Mutating a minibinder against a glycosyl transferase family 1 domain-containing protein

The target was a glycosyl transferase family 1 domain-containing protein from Amniota.

Target sequence: NAGIPADTGSVRLFLLVCGLRRVKDPLYLVEAFSDWHRKDPSVHLGIIGPAVDPLFTSEVKERVKRFPGVHVLQELPQQELHAALRRSLALVNSSVSEGMSAAILEAMDLEIPVLARNIPGNAAIVKHKETGLLFSTPQEFIALSKSLMDDPIMEKEIITRAKDYVKKHHSWEGERKTYQNLVQRLSDLAGSS

Starting minibinder: MKTAEDIENGHDLSDYSRDELIEMAESQAAHVQREFEDPDGDIFEVAIDIRALAILVDAIESR

In silico complex, binder last:
Amino acid sequence: NAGIPADTGSVRLFLLVCGLRRVKDPLYLVEAFSDWHRKDPSVHLGIIGPAVDPLFTSEVKERVKRFPGVHVLQELPQQELHAALRRSLALVNSSVSEGMSAAILEAMDLEIPVLARNIPGNAAIVKHKETGLLFSTPQEFIALSKSLMDDPIMEKEIITRAKDYVKKHHSWEGERKTYQNLVQRLSDLAGSS
Amino acid sequence: MKTAEDIENGHDLSDYSRDELIEMAESQAAHVQREFEDPDGDIFEVAIDIRALAILVDAIESR
Repeated sequence: NAGIPADTGSVRLFLLVCGLRRVKDPLYLVEAFSDWHRKDPSVHLGIIGPAVDPLFTSEVKERVKRFPGVHVLQELPQQELHAALRRSLALVNSSVSEGMSAAILEAMDLEIPVLARNIPGNAAIVKHKETGLLFSTPQEFIALSKSLMDDPIMEKEIITRAKDYVKKHHSWEGERKTYQNLVQRLSDLAGSS
Repeated sequence: MKTAEDIENGHDLSDYSRDELIEMAESQAAHVQREFEDPDGDIFEVAIDIRALAILVDAIESR
């Protein structure tokens, strides 16, 4: 698809999944990643998601043309996106602010390693070197990515713990109980005024 | 326009009255209920929508 041959078995793909808007900061890693790609042409970064901010999306598409190894990919339906994630090395999040990222949780559930920017929202669901990898600079992202590729034991331990975390903290039963408690609180607050 | 993601990311609620927050929370709660009833529902999107509801409920309580 969009600049990355889908049929090459040698492509090592990192996927940055987000709605394209400024807070997601999808351009944060592109210079460092492209420098890495020059030294190892097998690594590629795909930026994928809906054009939430169309003007910003156009800006991103233009900027990535200057960075070999970095691509803005055609948006995919959820099933195809999950298939792409399963074939990728990692899900990437570079946001400056997140509440709770659905994409990170989905990757953890799919047993795909997560490399996420070290911000409070991401750190709330990813514990560094236990359930994923947190980076504070583009250089740290590159170093952590290489470590992940070179250490399949660490990779397996991280994705296993991440899946266990999701199973424990985001079960349907648990979410329903949280919701029911909130509805009761809301009913009490609305009724007492 | 306020989405669950905007609310969870700290959209400023200080300009809303208590009654407006109650209306927003009731709408959010109804949305979450429909998600639970959707057999194709995505648990992580539901979790985000529930956190947005929690933020609204907390804001009402603090008024």

Every structure described here, and every gain, loss or neutral effect, was computed rather than measured.

The first mutant had phenylalanine in place of Ile48, which lay in the binder's third helix against target Met100 and Ala102. Relative to the starting design, our initial reference, the predicted effect was negative. The ring kept Met100 but lost Ala102, suggesting that a compact, branched side chain fitted this spot better.

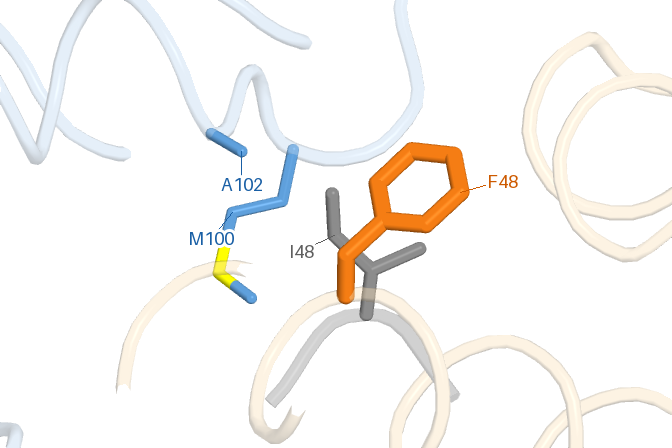
Phenylalanine in place of Ile48 beside target Met100 and Ala102, with the old side chain gray, the new one orange and target residues blue. Throughout, dashed lines are the polar contacts of just the one model drawn; the discussion ignores those that don't recur across predictions.

Next came tyrosine in place of Glu8, serine in place of Arg18 and valine in place of Ile50. On the target, Glu8 had touched Gly99 and Met100 and hydrogen-bonded to the Met100 backbone, Arg18 had bonded to the Leu189 backbone, and Ile50 had rested on Glu175, Thr178 and Tyr179. Predicted stability was about the same. Both hydrogen bonds disappeared and valine kept only Thr178, but binder Ala47 now reached target His170 and Glu175, so gains may have offset losses.

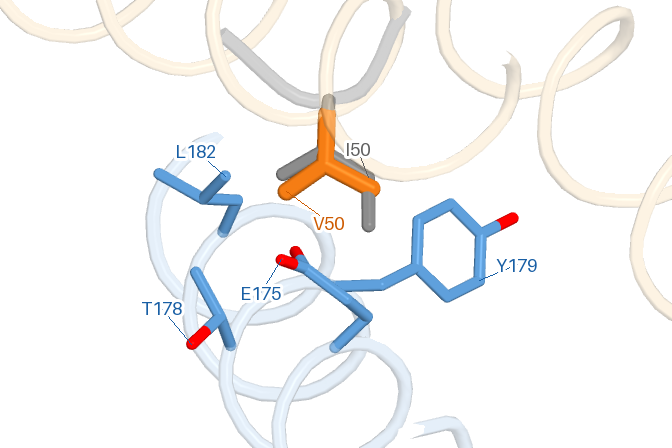
Valine in place of Ile50, with target Glu175, Thr178, Tyr179 and Leu182.

Then we had valine in place of Ala25, aspartate in place of Ala29 and lysine in place of Arg51. Ala25 had met target Leu186, Ala29 had hydrogen-bonded through its backbone to Tyr179, and Arg51 had grazed Gly99 and Met100. The predicted effect was strongly negative, and the binder could not be placed reliably. Crowding and a buried charge along the second helix were possible causes, but the mutations could not be separated.

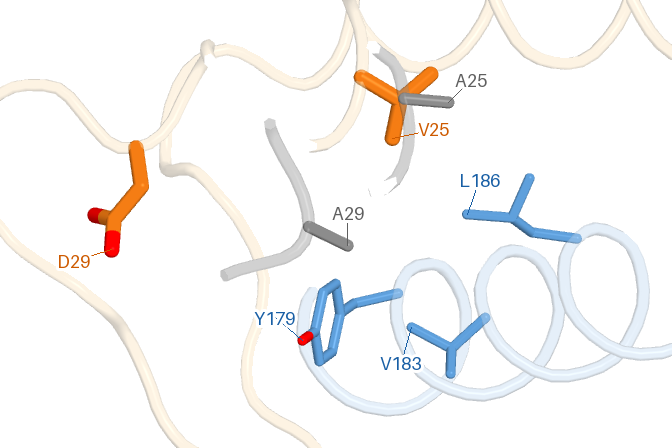
Aspartate in place of Ala29 and valine in place of Ala25, overlaid on the reference pose near target Tyr179, Val183 and Leu186.

Another mutant combined tryptophan in place of Glu5, asparagine in place of Ile43 and glutamine in place of Arg51. Glu5 had formed salt bridges with target Arg21 and Lys24, Ile43 had nestled against His170, Ser171 and Trp172, and Arg51 had only brushed the target. The combination was predicted to destabilize the complex greatly. Positions 5 and 51 made no lasting contact, and asparagine retained only Trp172. Giving up charge pairing and hydrophobic packing together probably accounted for the loss.

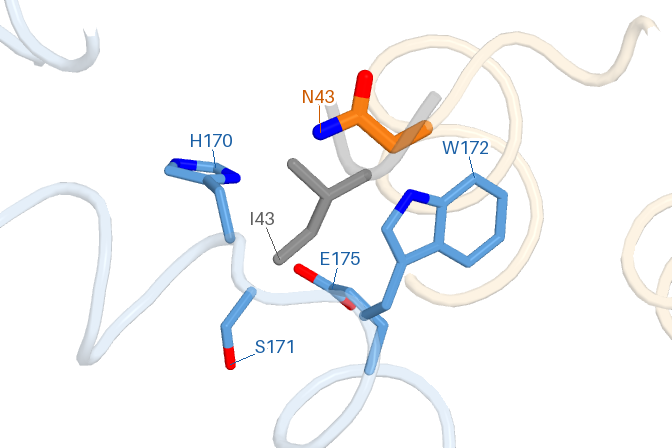
Asparagine in place of Ile43, with target His170, Ser171, Trp172 and Glu175.

What about glycine in place of Ala29, the residue whose backbone bonded to target Tyr179? On its own, this had a large negative predicted effect and left the binding pose uncertain. Glycine can make the same backbone bond, so the explanation probably lay in the missing methyl group, which favors a helix and may have filled a snug space.

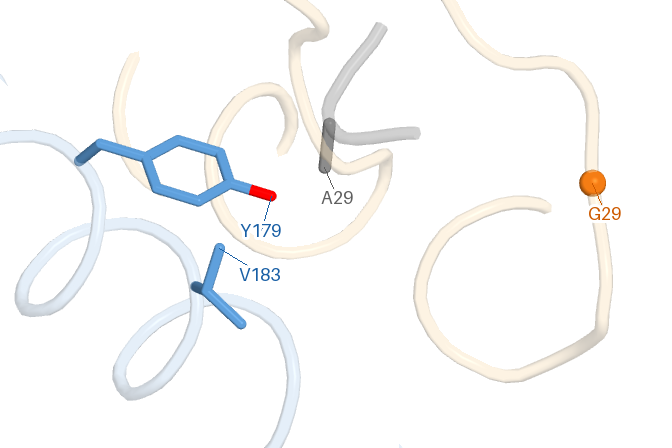
Glycine in place of Ala29, overlaid on the reference pose near target Tyr179 and Val183.

Further along the second helix came aspartate in place of Phe36, whose ring had lain among target Trp172, Glu175, Arg176 and Tyr179. This was predicted to destabilize the complex. Aspartate formed a salt bridge with Arg176 but lost the other neighbors. An ion pair was apparently poor compensation for broad aromatic packing.

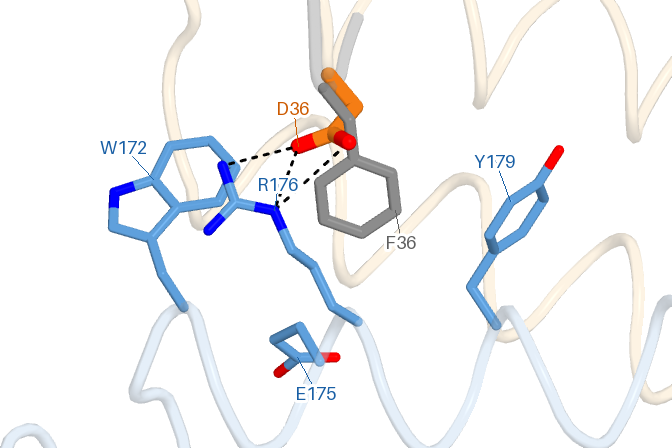
Aspartate in place of Phe36, with target Trp172, Glu175, Arg176 and Tyr179.

With methionine in place of Glu26, which had leaned on target Leu186, the predicted effect was neutral. Methionine leaned on the same leucine. The contact probably used the carbon stretch that both side chains share, making the charge unimportant.

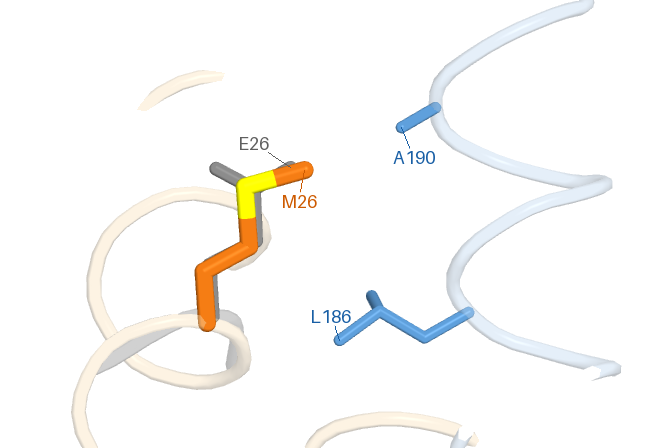
Methionine in place of Glu26, with target Leu186 and Ala190.

The next mutant carried phenylalanine in place of Arg18, the hydrogen-bond donor to the target's Leu189 backbone. Predicted stability hardly moved. The ring only skimmed Leu189 and Ser193, while binder Ile22 gained contact with Leu189. As the earlier serine had also suggested, this hydrogen bond seemed dispensable.

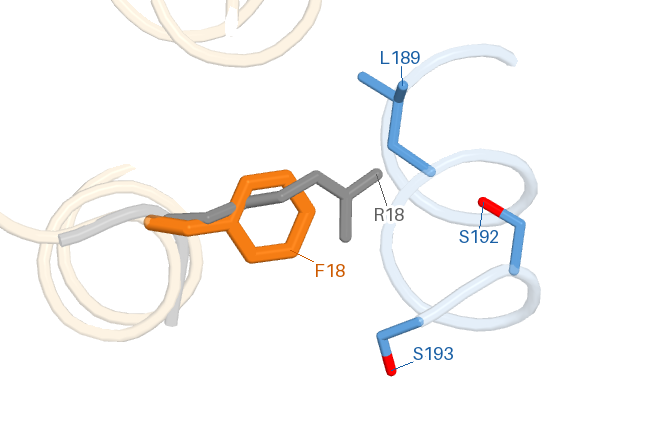
Phenylalanine in place of Arg18, with target Leu189, Ser192 and Ser193.

We then had tyrosine in place of Ala29, valine in place of Arg51 and tyrosine in place of Leu53. Ala29 had bonded to target Tyr179, Arg51 had lightly touched Gly99 and Met100, and Leu53 had sat against Tyr179 and Leu182. The predicted effect was sharply negative, with no trustworthy pose. The new rings may have overcrowded the area around Tyr179. No single mutation could be blamed, although every mutant that replaced Ala29 had fared very poorly.

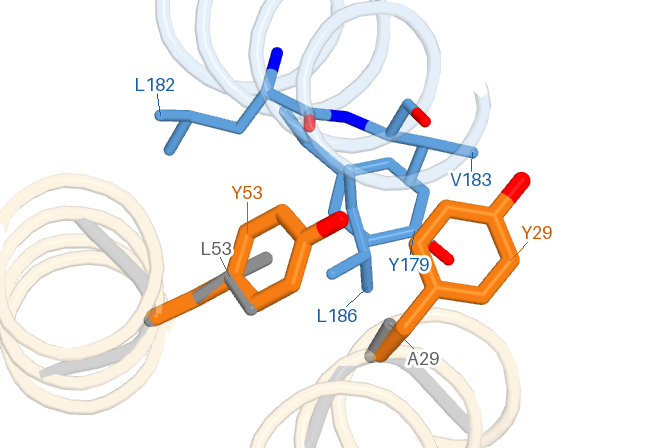
Tyrosine in place of both Leu53 and Ala29, overlaid on the reference pose near target Tyr179, Leu182, Val183 and Leu186.

In the first helix came valine in place of Asn9, which had touched target Glu98 and hydrogen-bonded to the Gly99 backbone. This was predicted neither to stabilize nor to destabilize the complex appreciably. Valine lost those contacts, but its backbone bonded to target Ser97, perhaps providing another way to hold the same loop.

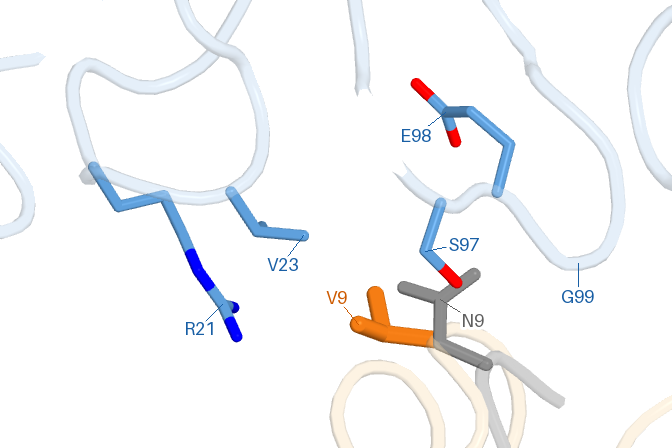
Valine in place of Asn9, with target Arg21, Ser97, Glu98 and Gly99.

In the loop before the third helix came asparagine in place of Asp42. The aspartate had hydrogen-bonded to target Gln78 while sitting close to the negatively charged Glu106. The mutation was predicted to stabilize the complex, and this mutant became the reference. Asparagine hydrogen-bonded to Glu106. An amide is similar in size to a carboxylate but is neutral and can donate hydrogen bonds, so it likely turned a repulsion into an attraction.

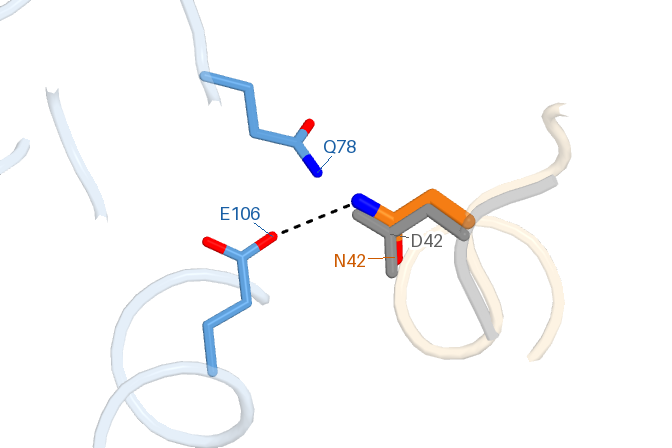
Asparagine in place of Asp42, with target Gln78 and Glu106.

Onto that background went alanine in place of Glu23, valine in place of Ile50 and asparagine in place of Ile55. Only Ile50 had steadily touched the target, at Glu175, Thr178 and Tyr179. The predicted effect was positive, and all three mutations passed into the new reference. Valine touched just Thr178, and the other two positions still made no steady contact. Elsewhere, binder Arg51 gained a salt bridge to target Glu175, and binder Asn9 gained a hydrogen bond to Ser97 and packing against Gly99. The binder may have settled differently, but valine had also appeared in a neutral mutant, and no one mutation could take the credit.

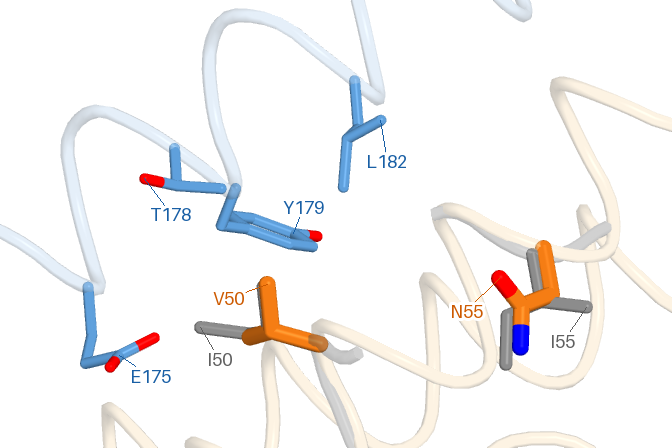
Valine in place of Ile50 and asparagine in place of Ile55, with target Glu175, Thr178, Tyr179 and Leu182.

Against this reference we had methionine in place of Glu8, which had packed against target Gly99 and Met100 and bonded to the Met100 backbone. The predicted effect was negative. Methionine preserved the packing but not the bond, and binder Asp6 and Asn9 lost their links to target Arg21 and Ser97. Glutamate may have helped position the first helix, though the earlier tyrosine mutant, with its other mutations and different background, had managed without it.

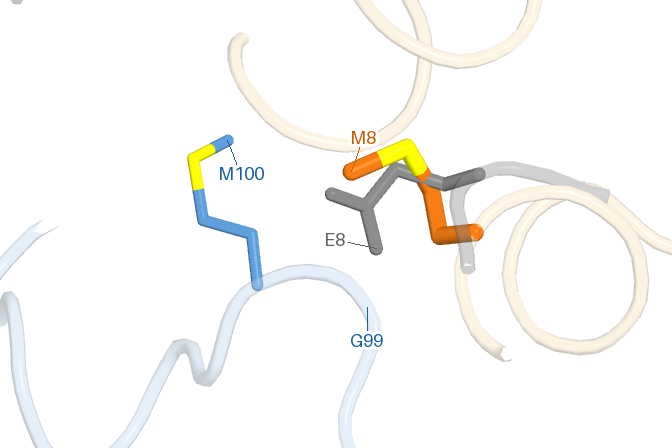
Methionine in place of Glu8, with target Gly99 and Met100.

Then came aspartate in place of Glu5, which had paired with target Arg21 and Lys24 while lying near Glu98. Although the charge was conserved, the mutation was predicted to destabilize the complex. Aspartate scarcely reached Arg21 and formed neither salt bridge. Being a methylene shorter, it probably could not carry the charge far enough.

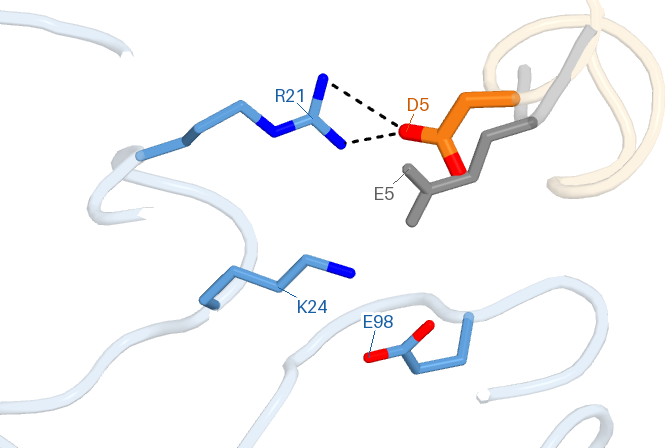
Aspartate in place of Glu5, with target Arg21, Lys24 and Glu98.

Another mutant brought leucine in place of Ala4, threonine in place of Ile43 and lysine in place of Ala54. Ala4 had made no regular contact, Ile43 had touched target Ser171 and Trp172, and Ala54 had touched Leu182. Together they had a negative predicted effect. Contacts at the mutated positions were unchanged and did not explain it. The first helix may have loosened, however, since Glu5 lost target Lys24, Asp6 lost Arg21, and Glu8 lost its bond to Met100.

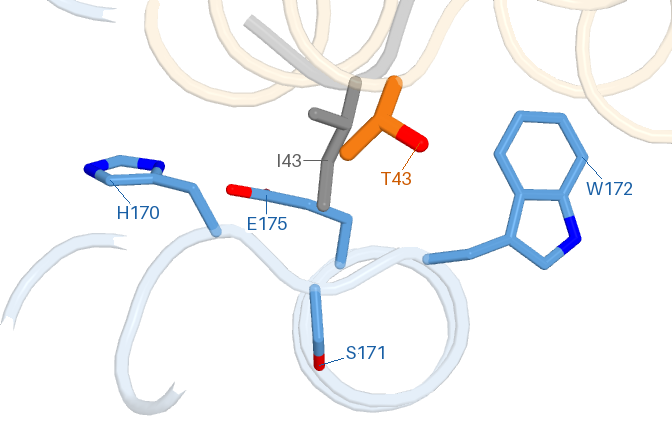
Threonine in place of Ile43, with target His170, Ser171, Trp172 and Glu175.

Next was threonine in place of Asn9, which by now hydrogen-bonded to target Ser97 and the Gly99 backbone and packed against Glu98 and Gly99. This mutant was predicted to destabilize the complex. Threonine made no lasting contact with the target. The similarly shaped valine had been tolerated, but it had found a backbone bond and replaced a less connected asparagine. What seemed to matter was keeping some hold on this loop.

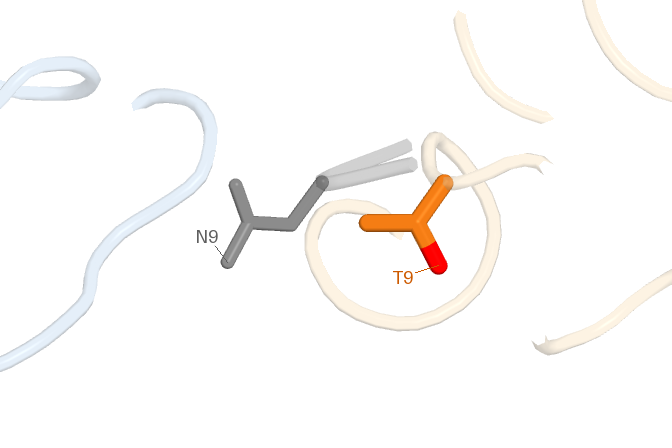
Threonine in place of Asn9, with the reference binder overlaid on the mutant's pose and no target residue near enough to draw.

With arginine in place of Glu8, the partner of target Gly99 and Met100, the predicted effect was negative. Arginine only grazed Met100, while binder Asn9 lost its bond to Ser97 and Arg51 its salt bridge to Glu175. Arginine cannot accept a hydrogen bond as glutamate does, and it also gave up the packing that tyrosine had kept, which together may explain the loss.

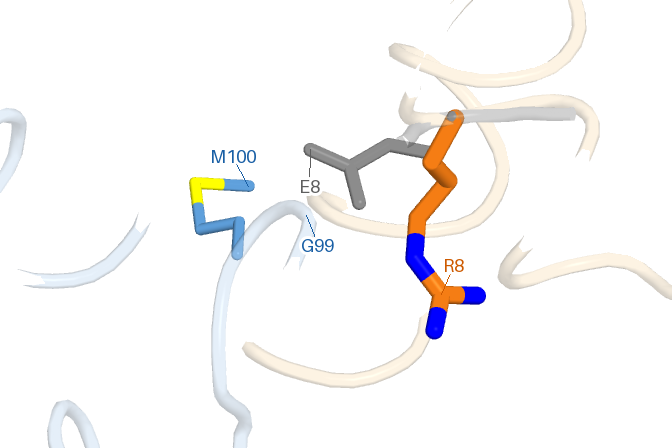
Arginine in place of Glu8, with target Gly99 and Met100.

The best design overall therefore carried alanine in place of Glu23, asparagine in place of Asp42, valine in place of Ile50 and asparagine in place of Ile55. It had a confidently modelled interface and was predicted to bind better than the starting design.

Final minibinder: MKTAEDIENGHDLSDYSRDELIAMAESQAAHVQREFEDPDGNIFEVAIDVRALANLVDAIESR

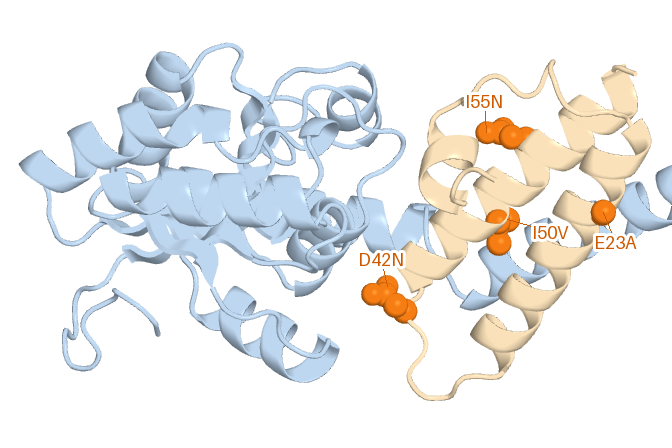
The whole final complex, with the target pale blue, the binder pale orange and the side chains that differ from the start as orange spheres.

So what did this target want? The predictions favored a hydrophobic core, with aromatic Phe36 beside target Trp172 and Tyr179, compact Ile48 against Met100 and Ala102, and alanine at binder position 29. Binder Phe44 and Leu53 also packed in the model, though neither was tested alone.

Around that core, they favored a neutral hydrogen-bond donor at binder position 42, facing target Glu106, and a long acidic side chain at position 5, reaching Arg21 and Lys24. Binder Glu8 and Asn9 were best kept for holding the target loop from Ser97 to Met100. Binder positions 18 and 26 were tolerant, and valine at 50 was favored only as part of a combination.

The predictions argued against replacing Ala29, putting aspartate at 36 or a ring at 48, shortening Glu5, and leaving a negative charge at 42 beside the target's Glu106.